Designing a minibinder for NAD(P)H-dependent oxidoreductase subunit E

A phenylalanine on a target helix marks this site on NAD(P)H-dependent oxidoreductase subunit E from a Syntrophobacteraceae bacterium. All structures and binding effects described here are inferred by computation, not observed in experiments.

Target sequence: MSVEDIARRWLGQLGMVTGALHELQEQFGYIDEGALNQLAAALQTPVSQFYGVATFYAAFRLKPRGQHHLEVCHGTACHIRGAATLTQRLERELRVTCGETTADRVYSLEPIRCLGCCGLAPVVRLDGVIHGRQTHHRIGRLLRSLHGEEHHDGKAEH

Starting 73-residue binder: GNYLSDKEEMAELEEERDELFKMMAKYGESKENIKRAEKIIEEKGKSPEDMKIRVNALKDLLNSLIAKKEAAQ

This is the structural model for those sequences.
């Protein structure tokens, strides 16, 4: 259950870094930076090796997710000239840096690779649902509706 | 640093990377995961130092695949 227990289990094993990462994520729900630093030290392995492995698999999560997870498409062949600007807008509105989760754990924001949409305006994926042709206005409305309680059209209280 | 030495080192690391991808596919790694790794290496493996980190990560992934296959036998 502890980082030390994970380290004792994996020290010297084949696929040590990959296996320890899986158990760390099962324990914490994501790859917590502090826990990973402890694990890397216990396994006498540079933390960069763990990040190298963790970035190859989509299944590894490096940050906790918020109640609502937003992903902005930044694909190389994709159409998102405005993705950086939309991301900056979301960072300001949510008070979060891309790749992070808000302090209240309501929102998380990440870049995502090309989704294959040829629709054109920045594509945003919210909680696994693709929203094409997103504008700054549409995103603002979506966030406001999700910030309220799950009572449709109910007043949001803070 | 030595520009020609860096190019020669990168070529050797890229060859090793390609062999590791072949072995990962042989041991059952999905095409999706290999494509993801290829793209990450293209984006982040710009120097011999960065490429070494990526190659070492591929080696650990291959070892994990080998261990899983042998345990299933």
């Amino acid at each position: 259950m502890s980082v030390e227990d994970i380290a004792r289990r994996w020290l010297g094993q084949l696929g040590m870094v990959t296996g320890a990462l899986h158990e760390l994520q099962e324990q914490f729900g994501y790859i917590d930076e502090g826990a990973l630093n402890q694990l890397a030290a216990a396994l006498q392995t540079p933390v960069s090796q763990f990040y190298g492995v963790a970035t190859f698999y989509a299944a590894f999560r490096l940050k906790p997710r918020g109640q609502h997870h937003l992903e902005v498409c930044h694909g190389t062949a994709c159409h998102i000239r405005g993705a950086a600007t939309l991301t900056q807008r979301l960072e300001r509105e949510l008070r979060v840096t891309c790749g992070e989760t808000t302090a209240d754990r309501v929102y998380s924001l990440e870049p995502i690779r090309c989704l294959g949409c040829c629709g054109l305006a920045p594509v945003v994926r919210l909680d696994g649902v693709i929203h094409g042709r997103q504008t700054h206005h549409r995103i603002g409305r979506l966030l406001r509706s999700l910030h309220g309680e799950e009572h449709h059209d109910g007043k949001a209280e803070h | 640093g030595n520009y020609l030495s860096d190019k020669e080192e990168m070529a050797e690391l890229e060859e090793e990377r390609d062999e590791l991808f072949k072995m990962m596919a042989k041991y059952g790694e999905s095409k999706e995961n290999i494509k993801r790794a290829e793209k990450i290496i293209e984006e982040k493996g710009k120097s011999p130092e960065d490429m070494k980190i990526r190659v070492n990560a591929l080696k650990d992934l291959l070892n994990s695949l080998i261990a899983k296959k042998e345990a299933a036998q």

The binder's second and third helices surround that residue, Phe56, and the third also reaches the target's stretch from Leu14 to Thr18. Each step mutates the parent, the best design so far, and is compared with it.

1. Binder Leu61, in helix 3, touches the target's Thr18, Val53, Phe56 and Tyr57. What does L61M do? Result: Predicted affinity increases greatly, and the variant becomes the parent. Met61 rests against Phe56 and Tyr57, while binder Arg36 loses its hydrogen bond to the Phe56 backbone. The contacts alone do not explain the gain, though flexible methionine may fit the aromatic pair more comfortably.

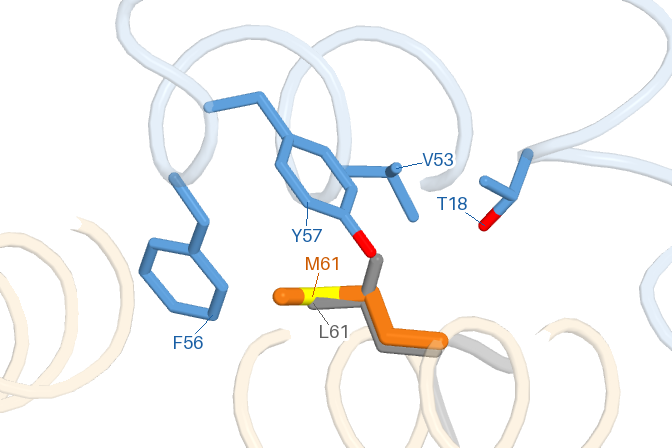
L61M beside target Thr18, Val53, Phe56 and Tyr57, with the old side chain gray, the new one orange and target residues blue. Dashes in these pictures mark polar contacts in a single prediction; a bond that most other predictions lack is treated as absent in the text.

2. Binder Ile53, in helix 3, only grazes target Ser48 and Gln49. How does I53A fare? Result: It ranks far worse, and the binder can no longer be placed reliably. Isoleucine's bulk may support the interface or the binder's fold more than its light contact suggests.

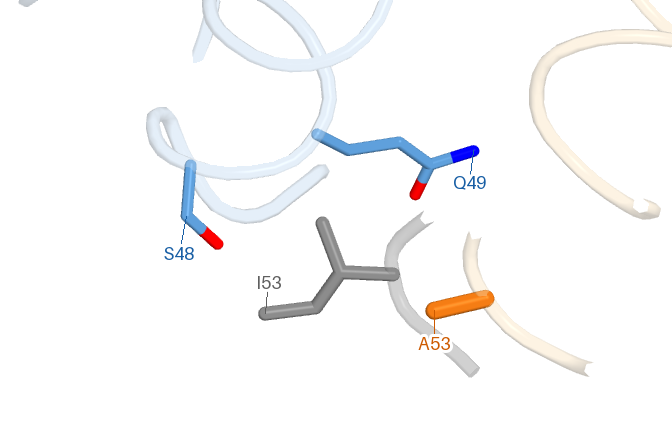
I53A near target Ser48 and Gln49.

3. What if the same isoleucine, beside target Ser48 and Gln49, becomes long and charged through I53R? Result: The mutation is expected to hurt badly, again leaving the binding mode uncertain. Size alone seems insufficient, and the position probably needs nonpolar bulk.

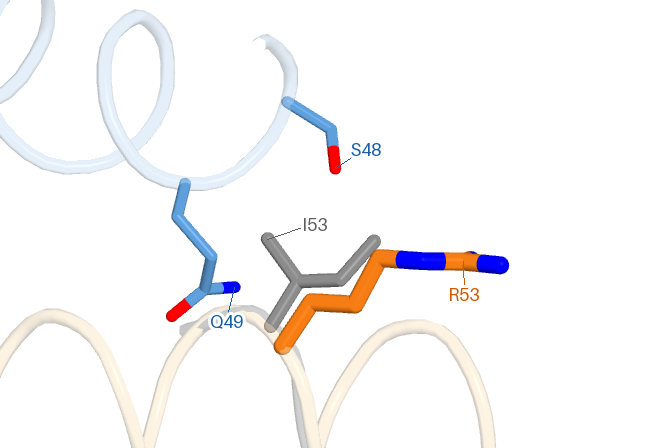
I53R laid onto the parent's pose, near target Ser48 and Gln49.

4. Binder Arg36, in helix 2, hydrogen-bonds to the backbone of target Thr55 and lies against Phe56, Tyr57 and Ala58. What follows from R36I? Result: The modelled interface deteriorates sharply, with no dependable arrangement of the two proteins. Isoleucine lacks both arginine's reach and its hydrogen-bond donors, which is the likely reason.

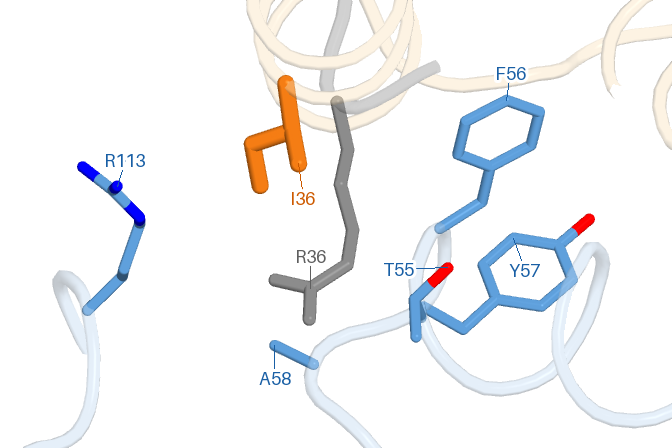
R36I with target Thr55, Phe56, Tyr57, Ala58 and Arg113.

5. Binder Ile40, in helix 2, meets target Thr55 and Phe56. What is the effect of I40E? Result: Predicted affinity decreases steeply, and the complex has no clear geometry. A carboxylate pressed against an aromatic ring would probably give up water without finding a polar partner.

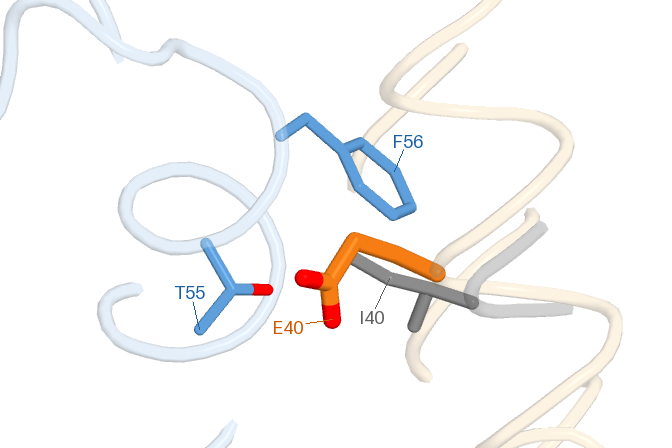
I40E beside target Thr55 and Phe56.

6. Binder Leu58, in helix 3, touches target Phe56. How does an aromatic replacement, L58F, compare? Result: It ranks worse. Phe58 still meets Phe56, but binder Arg36 loses its hydrogen bond to target Thr55 and its contacts with Phe56 and Tyr57. The larger ring may crowd the pocket and shift helix 2.

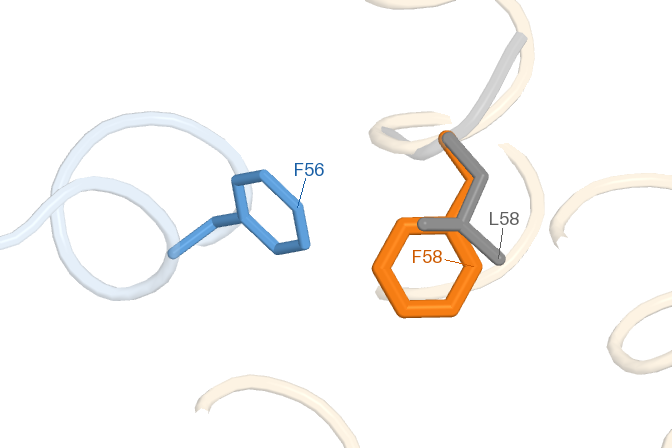
L58F beside target Phe56.

7. Binder Asn33, in helix 2, touches target Tyr57, and binder Asn63, in helix 3, touches target Leu14. What do N33L and N63Y do together? Result: The pair is expected to hurt severely, and no trustworthy placement emerges. Both mutations put a more hydrophobic side chain in place of a small amide, but their effects cannot be separated.

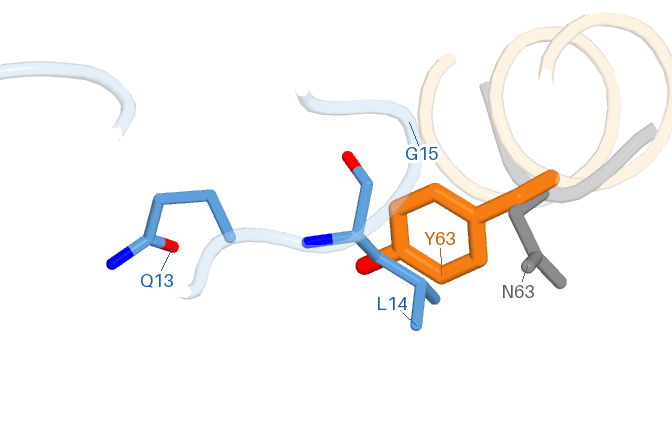
N63Y laid onto the parent's pose, with target Gln13, Leu14 and Gly15.

8. Binder Arg54, in helix 3, lies along target Phe56. What happens with R54Y? Result: The modelled interface improves, and this design becomes the parent. Tyr54 keeps the same partner, so the benefit plausibly comes from offering the Phe56 ring a broad, rigid surface.

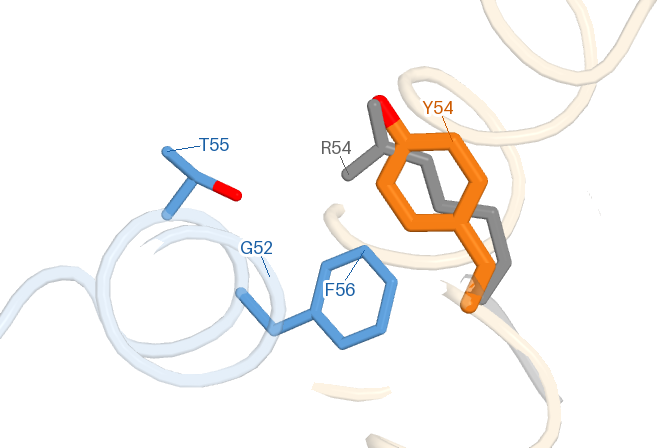
R54Y with target Gly52, Thr55 and Phe56.

9. Binder Tyr54 now sits against target Phe56. Where does Y54Q leave the design? Result: It ranks far worse. Gln54 still reaches Phe56, while a contact between binder Ala67 and target Leu14 disappears. Glutamine offers less flat surface than tyrosine or arginine, and probably covers the ring poorly.

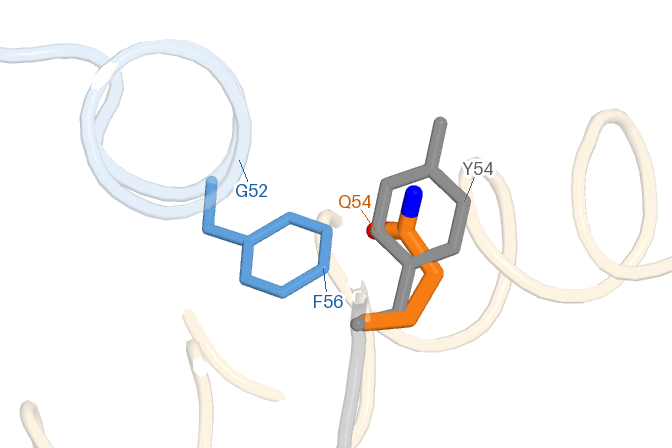
Y54Q with target Gly52 and Phe56.

10. Binder Leu58 also borders target Phe56. What does the polar replacement L58Q do? Result: Predicted affinity decreases greatly. Gln58 hardly reaches the ring. Together with step 6, this suggests a space that suits a nonpolar side chain of about leucine's size.

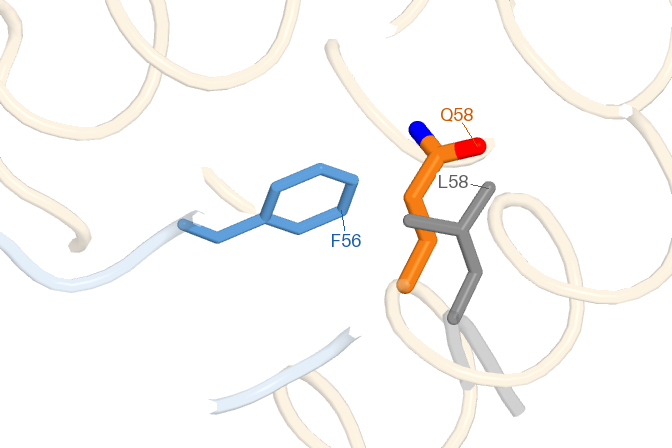
L58Q beside target Phe56.

11. Binder Asp60, in helix 3, touches target Gly15 and Val17 and hydrogen-bonds to the backbone of Met16, Val17 and Thr18, as well as to the Thr18 side chain. How does D60N compare? Result: The modelled interface deteriorates badly. Asn60 keeps the Val17 contact but trades those hydrogen bonds for one to target Gln49. Binder Ile40 loses target Thr55, while binder Ile66 gains target Leu14. Met16 begins a helix, whose exposed backbone NH groups likely suit a negative carboxylate much better than a neutral amide.

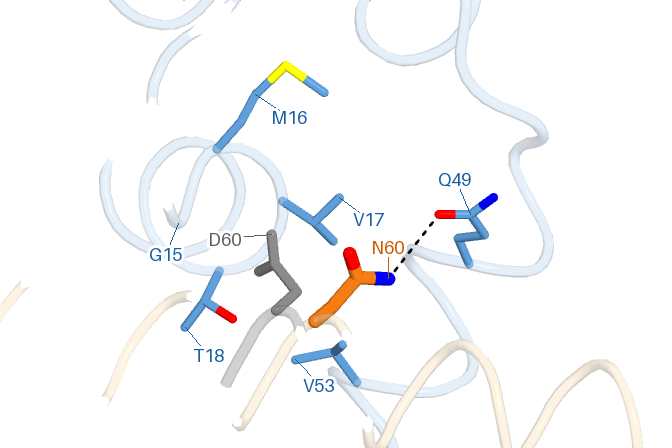
D60N with target Gly15, Met16, Val17, Thr18, Gln49 and Val53.

12. Binder Met24, in helix 1, has no consistent target contact, while binder Ser64, in helix 3, touches target Thr18. What comes of combining M24L and S64H? Result: The pair is expected to help, and both mutations enter the parent. Leu24 stays off the interface and His64 still meets Thr18. Binder Glu32 now touches target Ala58, and binder Asn33 hydrogen-bonds to that alanine's backbone. Meanwhile, binder Glu29 lets go of target Tyr57, and binder Met61 loses a contact with target Val53. The binder may have settled differently, but neither mutation can be credited alone.

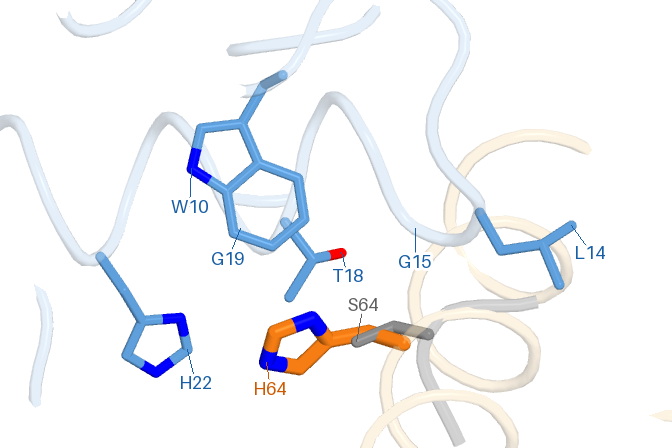
S64H with target Trp10, Leu14, Gly15, Thr18, Gly19 and His22.

13. In this parent, binder Ile53 rests on target Ser48, and its backbone hydrogen-bonds to Gln49. What does I53L do? Result: Predicted affinity is essentially unchanged, so the parent stays. Leu53 keeps both interactions and also leans on Gln49. Binder His64 gains target Trp10, while binder Ala57 loses target Gly52. Unlike alanine and arginine, leucine preserves the nonpolar bulk that this position appears to need.

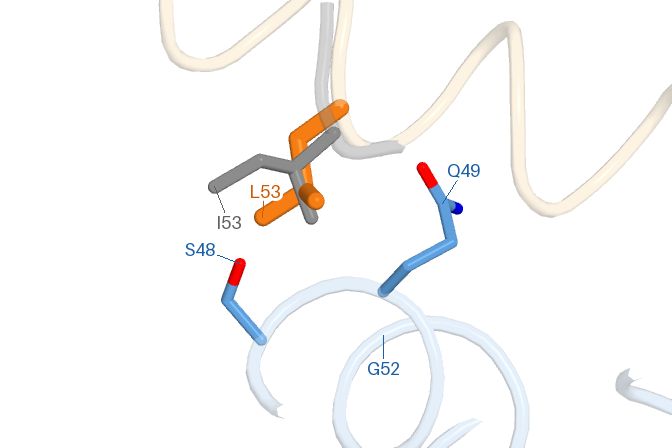
I53L with target Ser48, Gln49 and Gly52.

14. Binder Glu42, in helix 2, and Glu70, in helix 3, make no lasting target contact. What is the effect of reversing both charges with E42K and E70R? Result: The variant ranks about level with the parent, which is retained. Lys42 stays clear of the target and Arg70 just brushes target Leu14, so both are probably too peripheral to matter much.

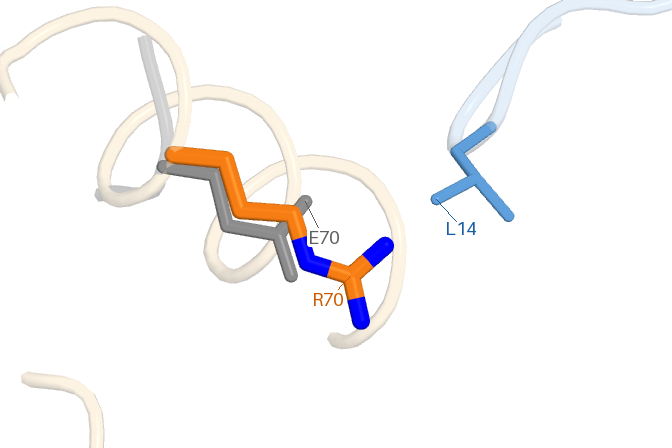
E70R near target Leu14.

15. Binder Ala37, in helix 2, touches target Phe56. How does the larger side chain of A37M fare? Result: It is expected to hurt. Met37 still meets Phe56, binder Arg36 gains a hydrogen bond to the Phe56 backbone, and binder His64 reaches target Gly15. However, binder Glu32 and Asn33 lose their hold on target Ala58, and Asn33 also leaves target Tyr57. The added bulk may push this end of helix 2 away.

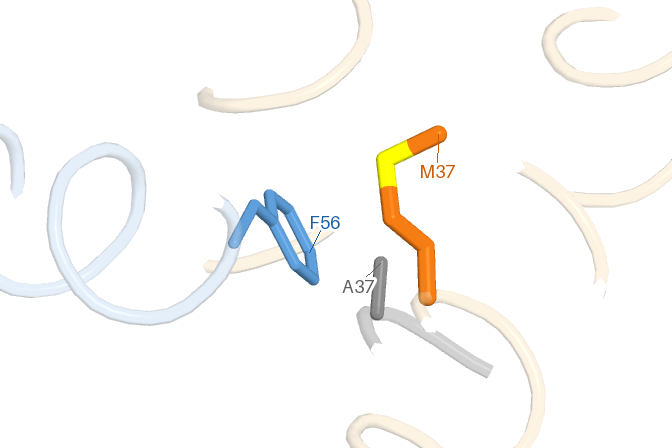
A37M beside target Phe56.

16. Binder Glu9, in helix 1, has no regular contact with the target. What does E9R do? Result: The modelled interface neither improves nor deteriorates appreciably, and the parent stands. Arg9 also makes no steady contact, which likely explains the indifference to its charge.

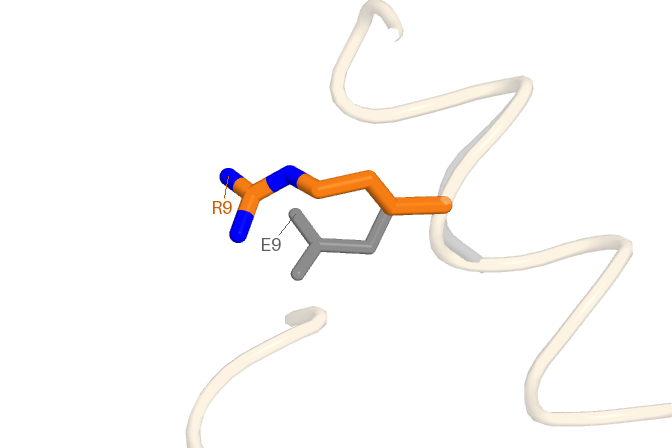
E9R, with no target residue close enough to be drawn.

The best design comes from step 12 and carries M24L, R54Y, L61M and S64H. It ranks far better than the starting binder, and its interface is predicted with confidence.

Final sequence: GNYLSDKEEMAELEEERDELFKMLAKYGESKENIKRAEKIIEEKGKSPEDMKIYVNALKDMLNHLIAKKEAAQ

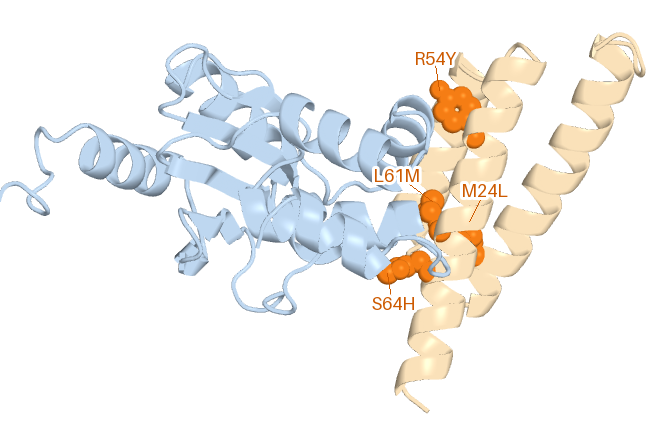
The final complex, with the target pale blue, the binder pale orange and side chains that differ from the start shown as orange spheres.

The predictions favor a snug, largely nonpolar pocket around target Phe56, formed by binder Ala37, Ile40, Ile41, Tyr54, Ala57, Leu58 and Met61. Each position tested has its own preference: small at 37, nonpolar at 40, aromatic at 54, leucine-sized and nonpolar at 58, and methionine over leucine at 61. Nearby, binder position 53 does best with isoleucine or leucine against target Ser48 and Gln49.

They also favor polar anchors on the target's backbone, with binder Asp60 capping the helix at Met16 to Thr18 and binder Arg36 reaching Thr55. Binder Asn33, Asn63 and His64 complete the edges, though they were only changed in paired mutations. The changes to avoid are glutamate or glutamine in the pocket, extra bulk at binder positions 37 and 58, alanine or arginine at 53, and loss of either anchor. The charge reversals tried away from the core of the interface make little predicted difference.